Nanobody design against a bacterial acyl carrier protein

The site on this bacterial acyl carrier protein mixes oily and charged surfaces. The target's helical Ile41, Ile44 and Val48 lie beside its polar Ser40 and among acidic residues such as Asp39, Glu51 and Asp60. A binder has to cover the hydrocarbon without stranding polar groups that lose their water. Nothing here is measured in the laboratory: structures and binding outcomes alike are computed.

Target sequence: MAENVEVEKEIVSIISEISGFEEEEITPDKNFFEDLEVDSIKAIEITVALEKKFKISVRDEDIPNITTIKQAVDLVNNLLNAKES

Starting nanobody: QVQLQESGGGLVQTGGSLRLSCKASGRFRNYVLDAWSRQAPGKQREFVASIFVSSGNTYYSGSVKGRFTVSRDNAKETVYLQMNDLKPEDSAVYYCAAYELIRESGGLEVISYWGRGTQVTVSS

Here is the predicted structure of the unmutated complex.
Amino acid sequence: MAENVEVEKEIVSIISEISGFEEEEITPDKNFFEDLEVDSIKAIEITVALEKKFKISVRDEDIPNITTIKQAVDLVNNLLNAKES
Amino acid sequence: QVQLQESGGGLVQTGGSLRLSCKASGRFRNYVLDAWSRQAPGKQREFVASIFVSSGNTYYSGSVKGRFTVSRDNAKETVYLQMNDLKPEDSAVYYCAAYELIRESGGLEVISYWGRGTQVTVSS
Repeated sequence: MAENVEVEKEIVSIISEISGFEEEEITPDKNFFEDLEVDSIKAIEITVALEKKFKISVRDEDIPNITTIKQAVDLVNNLLNAKES
Repeated sequence: QVQLQESGGGLVQTGGSLRLSCKASGRFRNYVLDAWSRQAPGKQREFVASIFVSSGNTYYSGSVKGRFTVSRDNAKETVYLQMNDLKPEDSAVYYCAAYELIRESGGLEVISYWGRGTQVTVSS
């Protein structure tokens, strides 16, 4: 719960590097594709960066579902919880 | 070695239609996405449409949404771009690309393969 802010900060950093937008422009409700110019290719690159940063394994079928910061945070938290649980 | 070959480009009048094909040859290790991009003279290459291999989810740029349809024939390893209601601003070289996501020991990597492009010219 409180750790969402830390996960979110790391995800925003990754998206900023890949999209070229400043971190302050990357808000939780922004859509990767419509608002941040994160096309499907960049979405795959973001996924690889998430896997490396958080030491998780994202299923290929889940990649299309990562279209907002919130969705990315939820996915990462779910995978981290599954790893511990 | 994966190689991609586009076909179906050509000259068409405003309001017309074209269907592009992209046939992949070779062997993929983990094929995840097909995408179409285009580049007009003096402009940066731009995303047009994509389709995820496993889910079939499709995405379109705002400029083509509602007019273009991407689809995939899994048996033939061929991707199509149906372009309807074409406009002069759609004139460009269209490229197909295929993407692999490799999760082998020692790292994660994205490998891309690109076709040579096919010219689409929409006359006014």

Numbering is sequential along each chain and follows no antibody scheme. Each mutant is built on, and compared with, the incumbent, the best design so far. All edits are in the binder.

Mutant 1. Asparagine in place of Tyr99 and leucine in place of Arg103 alter CDR3. Tyr99 rests on target Ile41, while Arg103 forms salt bridges to target Glu51 and Asp60 and a hydrogen bond to the Val58 backbone. The variant is likely to bind far less avidly than the incumbent. No reliable complex emerges, perhaps because a polar group now faces hydrocarbon and hydrocarbon faces acids.

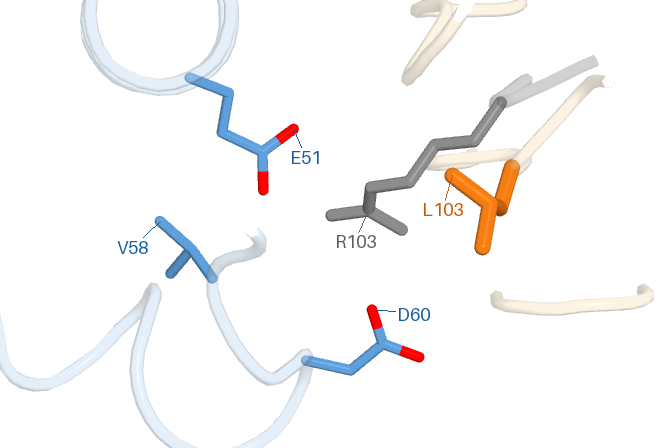
Leucine in place of Arg103 near target Glu51, Val58 and Asp60, with the old side chain gray, the new one orange and target residues blue. These views use one predicted model apiece and draw its polar contacts as dashes; the text goes by what most predictions agree on, which may be fewer bonds.

Mutant 2. Tyrosine goes in place of both Leu33, which covers target Ser40, Ile41 and Ile44 from CDR1, and Leu108, which meets target Val48, Glu51 and Lys52 from CDR3. This form is predicted to perform worse. Tyr33 adds a hydrogen bond to the target's Ile41 backbone, but Tyr108 keeps only Val48 and binder Phe52 leaves Ile44. The rings may be too bulky.

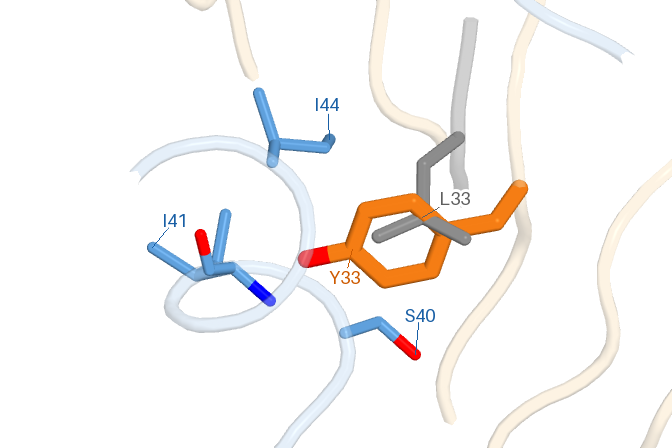
Tyrosine in place of Leu33, with target Ser40, Ile41 and Ile44.

Mutant 3. The edits are leucine in place of Ser54, a CDR2 residue grazing target Glu61, and lysine in place of Tyr99, over target Ile41. The result is a much looser predicted binder, with no dependable docking. Burying a charge against isoleucine is a plausible cause, although Leu54 may contribute.

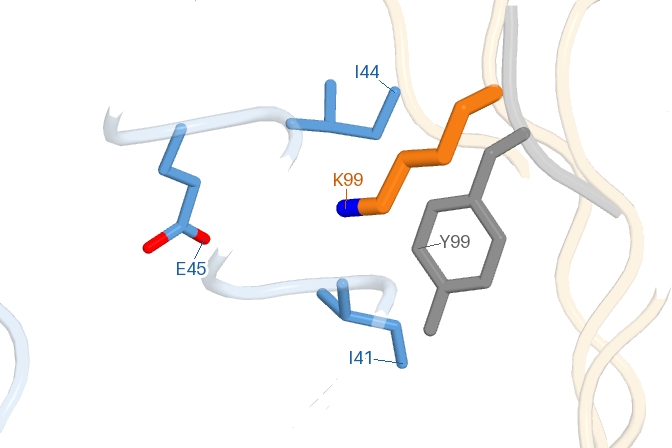
Lysine in place of Tyr99, with target Ile41, Ile44 and Glu45.

Mutant 4. Aspartate in place of Glu100, which has no stable target contact, accompanies tyrosine in place of Arg103, the partner of target Glu51 and Asp60. Predicted binding deteriorates. Neither new residue engages the target, and binder Leu108 loses target Glu51. The missing salt bridges are the likeliest explanation.

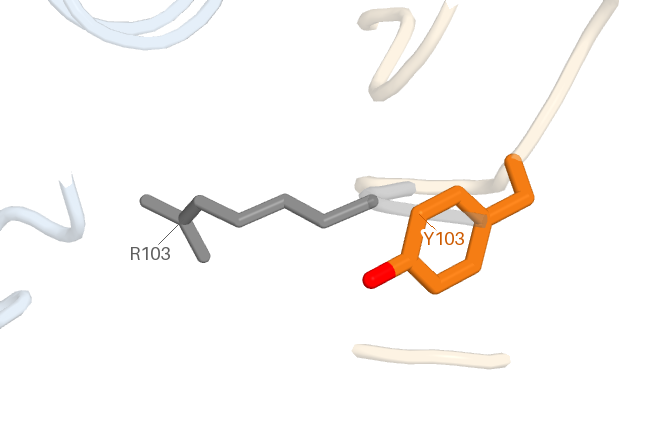
Tyrosine in place of Arg103, with the old binder superimposed on the new pose and no target residue near enough to draw.

Mutant 5. This mutant has isoleucine in place of Tyr99, over target Ile41, and threonine in place of Leu108, beside target Val48, Glu51 and Lys52. The pair helps computed binding, and the mutant becomes the incumbent. Ile99 retains target Ile41, which binder Trp114 now also reaches. Thr108 keeps Val48 and hydrogen-bonds to Glu51, so its methyl and hydroxyl seem suited to this mixed patch.

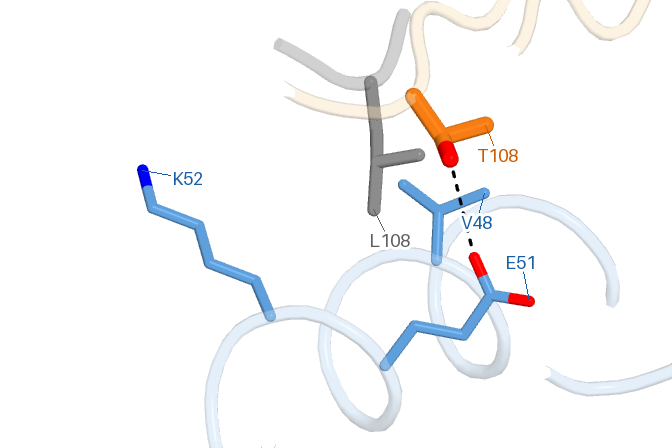
Threonine in place of Leu108, with target Val48, Glu51 and Lys52.

Mutant 6. Glutamate in place of Arg103 reverses the charge facing target Glu51 and Asp60, and arginine goes in place of Val110, which lies on target Ile44 and Val48. Computationally, the mutant compares unfavorably with the incumbent. Glu103 only skims target Ser57, Arg110 meets Ile44 and Glu45 without a salt bridge, and binder Thr108 leaves Val48. The lost ion pairs apparently go uncompensated.

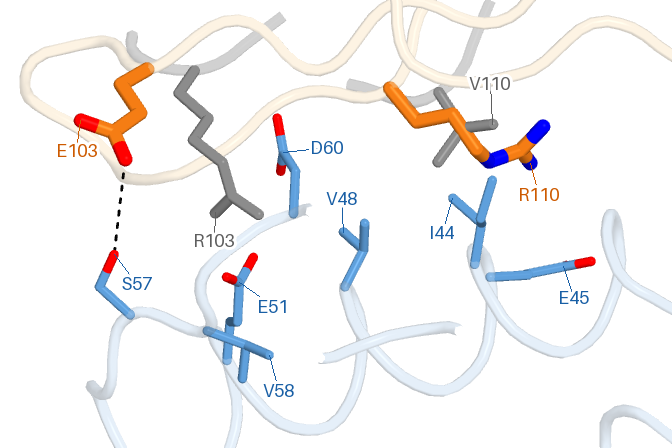
Arginine in place of Val110 and glutamate in place of Arg103, with target residues including Ile44, Glu45, Glu51 and Asp60.

Mutant 7. Arginine goes in place of Asn30, which hydrogen-bonds to target Asp60 from CDR1, and tryptophan in place of Phe52, which spans target Ser40, Ile44, Ile63 and Pro64 from CDR2. The variant is likely to bind about as well as the incumbent, which stays. Arg30 forms a salt bridge with Asp60, and Trp52 keeps the old ring's partners. Possibly offsetting this, binder Asn57 and Ile99 lose target Pro64 and Ile41, respectively.

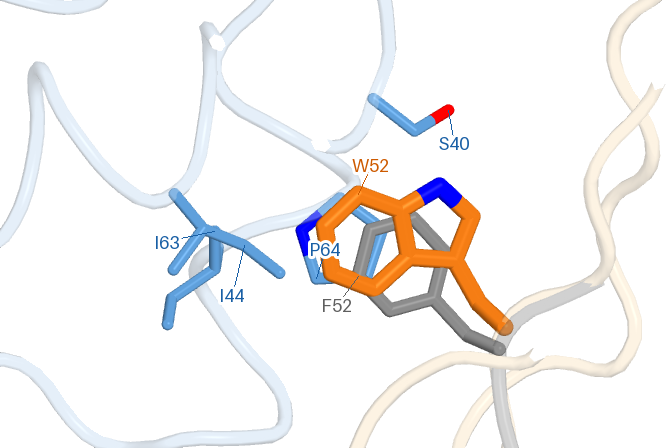
Tryptophan in place of Phe52, with target Ser40, Ile44, Ile63 and Pro64.

Mutant 8. Aspartate in place of Asn30 and tyrosine in place of Ser50, in CDR2, change the hydrogen-bond partners of target Asp60 and Ser40, respectively. This form is predicted to perform far worse, and its placement is uncertain. Repulsion from Asp60 and crowding at Ser40 are both plausible.

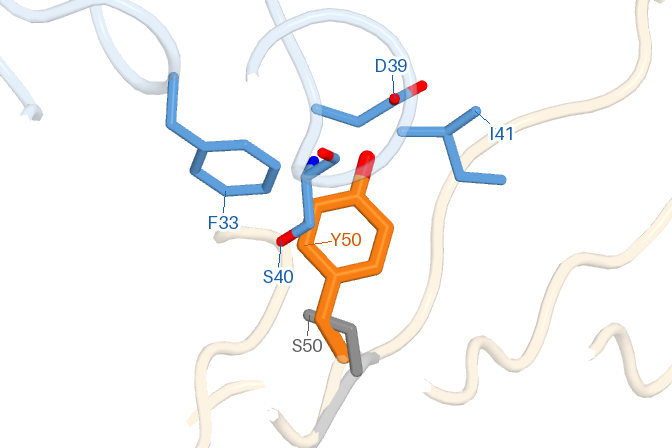
Tyrosine in place of Ser50, superimposed on the earlier design's pose, with target Phe33, Asp39, Ser40 and Ile41.

Mutant 9. Arginine in place of Asn30 is combined with glutamate in place of Arg103; both old residues contact target Asp60. The modelled binder is about as tight as the incumbent, which is retained. Glu103 makes no lasting contact, but Arg30 takes over the links to target Asp60 and the Val58 backbone, and binder Thr108 and Glu109 bond to target Lys52. This suggests that another loop can supply the positive charge.

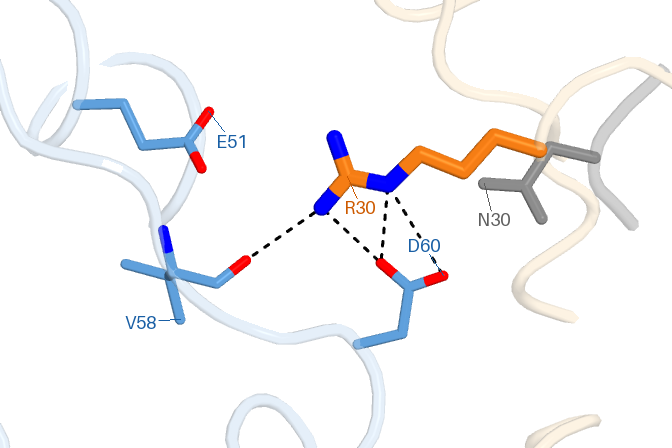
Arginine in place of Asn30, with target Glu51, Val58 and Asp60.

Mutant 10. Valine goes in place of both Leu33, on target Ser40, Ile41 and Ile44, and Ser50, bonded to target Ser40. Predicted binding weakens. Val33 reaches only Ile44, and Val50 touches target Phe33 and Ser40 without a hydrogen bond. Binder Phe52 trades Ser40 and Ile44 for Phe33, suggesting that the central packing has slipped.

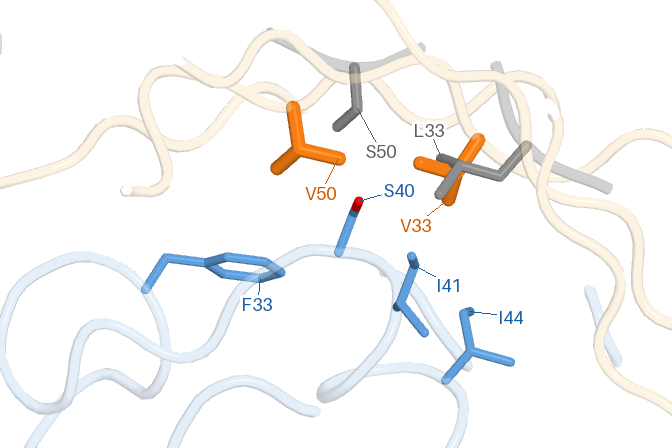
Valine in place of Leu33 and of Ser50, with target Phe33, Ser40, Ile41 and Ile44.

Mutant 11. Lysine in place of Leu33 and arginine in place of Phe52 change two residues that share target Ser40 and Ile44. The edits severely hurt computed binding, leaving no trustworthy arrangement. Although the target is acidic, this patch is largely nonpolar and probably cannot repay the dehydration of the charges.

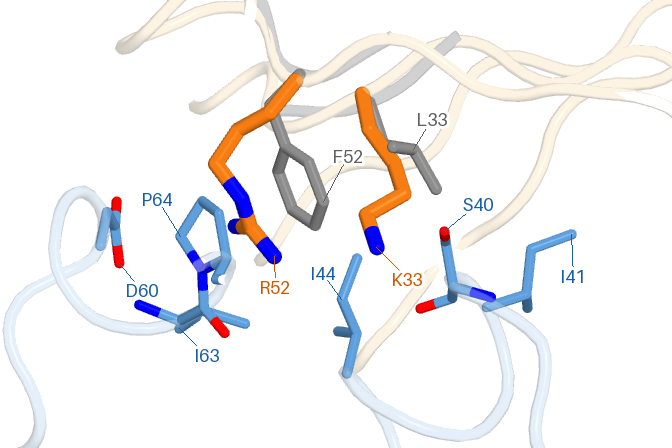
Lysine in place of Leu33 and arginine in place of Phe52, overlaid on the earlier design's pose, with target residues including Ser40, Ile41, Ile44 and Ile63.

Mutant 12. The edits are aspartate in place of Val32, which brushes target Ile44 and Asp60 from CDR1, and tyrosine in place of Asn57, which touches target Pro64 from CDR2. The modelled binding compares unfavorably. Tyr57 keeps Pro64 and hydrogen-bonds to target Asn65, but Asp32 sits close to Asp60, where repulsion may outweigh that gain.

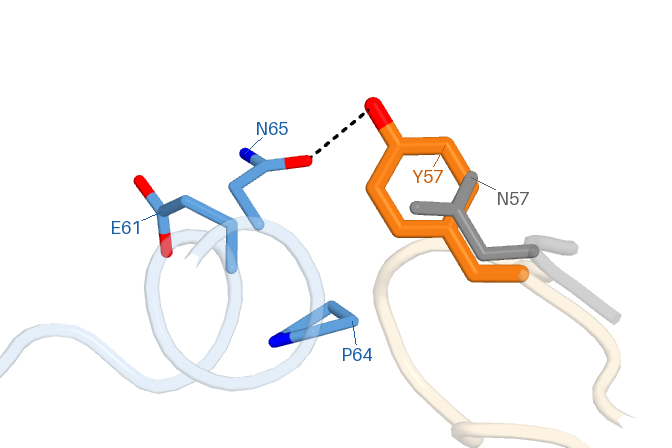
Tyrosine in place of Asn57, with target Glu61, Pro64 and Asn65.

Mutant 13. Lysine goes in place of Ser50, bonded to target Ser40, and proline in place of Arg103, paired with target Glu51 and Asp60. The variant is likely to bind far less avidly, and no convincing complex forms. Lysine may not fit the serine's space, while proline removes the charge and could distort CDR3.

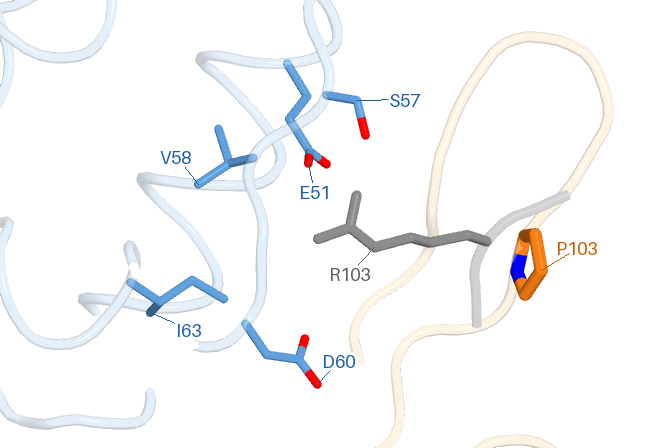
Proline in place of Arg103, with target residues including Glu51, Val58 and Asp60.

Mutant 14. Leucine in place of Ser55, which grazes target Pro64 from CDR2, joins tryptophan in place of Leu101, which meets target Ile44 from CDR3. This form is expected to perform worse. Leu55 reaches target Glu61, and Trp101 spreads over Thr47, Val48, Glu51, Val58, Asp60 and Ile63. The broader contacts do not explain the decline, though shielding acids from water may be costly.

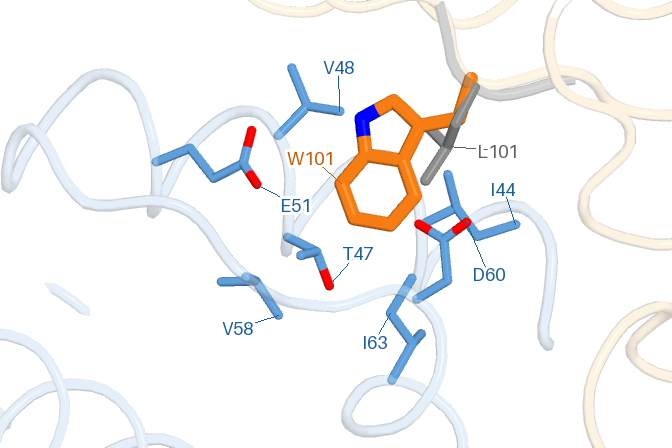
Tryptophan in place of Leu101, with target residues including Thr47, Val48, Glu51 and Asp60.

Mutant 15. This mutant has phenylalanine in place of Ser50, bonded to target Ser40, and isoleucine in place of Val110, on target Ile44 and Val48. It is a looser predicted binder. Phe50 covers target Phe33, Asp39 and Ser40, and Ile110 adds Glu45. However, binder Leu33 leaves Ile41 and binder Phe52 leaves Ser40 and Ile44, as though the added bulk props the interface open.

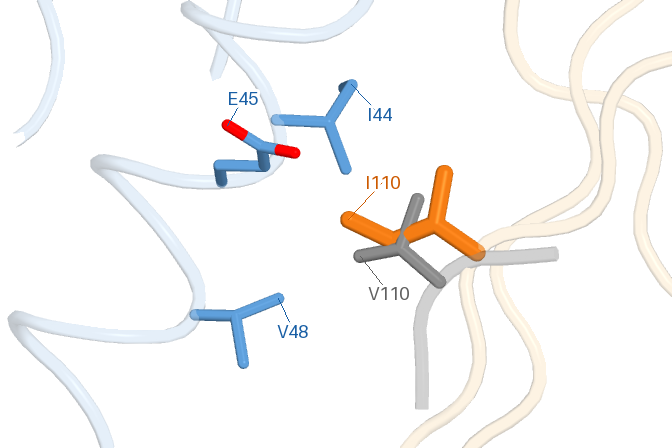
Isoleucine in place of Val110, with target Ile44, Glu45 and Val48.

Mutant 16. Alanine goes in place of Asn30, bonded to target Asp60, and asparagine in place of Val110, on target Ile44 and Val48. Predicted binding improves, and both edits carry forward. Ala30 has no persistent contact, Asn110 keeps only Val48, and binder Leu33 and Phe52 leave Ile44. Binder Ala35 gains target Ile41, while Arg103 and Thr108 settle against Glu51. This mixed exchange does not clearly explain the improvement.

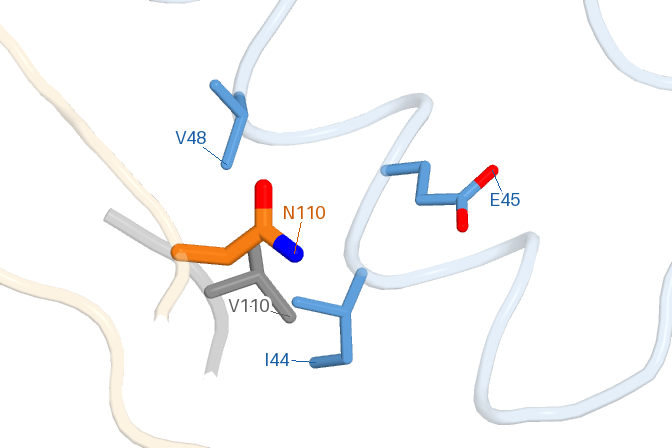
Asparagine in place of Val110, with target Ile44, Glu45 and Val48.

Mutant 17. Histidine in place of Ser54, which skims target Asp60 and Glu61, accompanies tyrosine in place of Leu101, now only lightly touching target Ile44, Thr47, Val48, Glu51 and Ile63. The pair greatly hurts computed binding. His54 merely grazes Asp60. Tyr101 presses on the leucine's neighbors and hydrogen-bonds to Glu51, while binder Arg103 loses its packing there. Competition for Glu51 is possible, but the contacts hardly account for so large a drop.

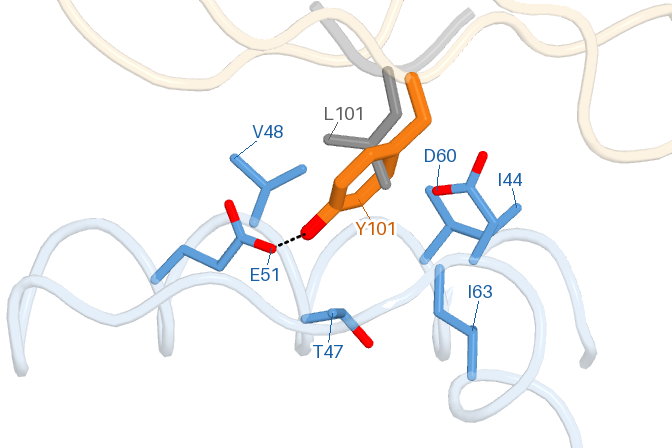
Tyrosine in place of Leu101, with target residues including Ile44, Thr47, Val48 and Glu51.

Mutant 18. The edits, both in CDR2, are alanine in place of Ser54, at the edge of target Asp60 and Glu61, and glutamine in place of Tyr59, which touches target Phe33 and hydrogen-bonds to the Pro64 backbone. Computationally, the mutant compares favorably and becomes the incumbent. Ala54 nestles against both acids. Gln59 lies on target Phe33 and Asp39 and hydrogen-bonds to the side chain and backbone of Ser40, plausibly satisfying polar groups that the interface covers.

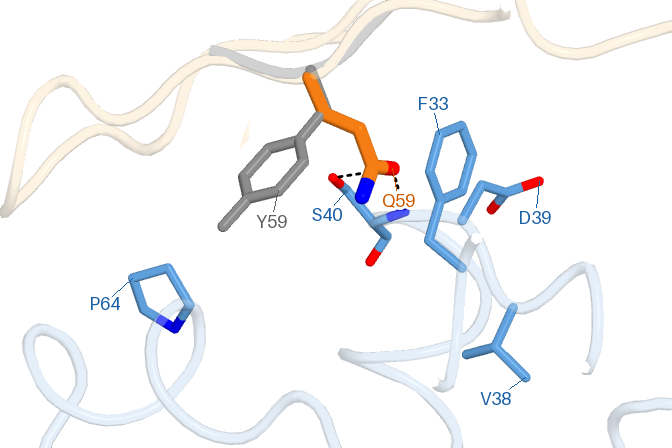
Glutamine in place of Tyr59, with target residues including Phe33, Asp39, Ser40 and Pro64.

Mutant 18 is the best design overall, carrying Ala30, Ala54, Gln59, Ile99, Thr108 and Asn110. Its predicted binding is far better than that of the starting nanobody, although confidence in the modelled interface is only moderate.

Final nanobody: QVQLQESGGGLVQTGGSLRLSCKASGRFRAYVLDAWSRQAPGKQREFVASIFVASGNTQYSGSVKGRFTVSRDNAKETVYLQMNDLKPEDSAVYYCAAIELIRESGGTENISYWGRGTQVTVSS

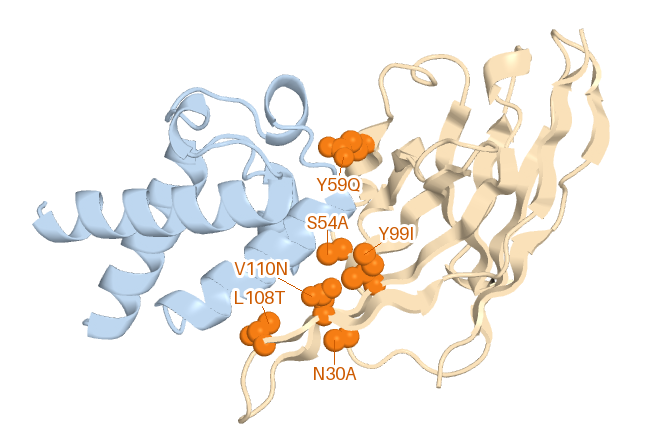
The whole final complex, with the target pale blue, the binder pale orange and side chains that differ from the start as orange spheres.

Because every mutant carries two edits, preferences at single positions remain inferences. The predictions favor a nonpolar cover for target Ile41, supplied by binder Leu33, Ala35, Ile99 and Trp114, and an aromatic ring at binder position 52 against target Ile63 and Pro64. Around target Ser40 they favor hydrogen bonding from binder Ser50 and Gln59, with Phe47 on neighboring target Phe33 and Asp39. Target Asp60 appears to want a positive partner, best represented by binder Arg103, which also reaches Glu51. Compact residues suit the margins: binder Ala54 by target Asp60 and Glu61, and binder Thr108 and Asn110 by target Val48.

The predictions argue against charges at binder positions 33, 52 and 99, larger side chains at 50 and 54, and aromatic rings at 101. They also disfavor aspartate beside target Asp60 and removing binder Arg103 without supplying its charge elsewhere. On this surface, additional contacts alone do not ensure tighter predicted binding.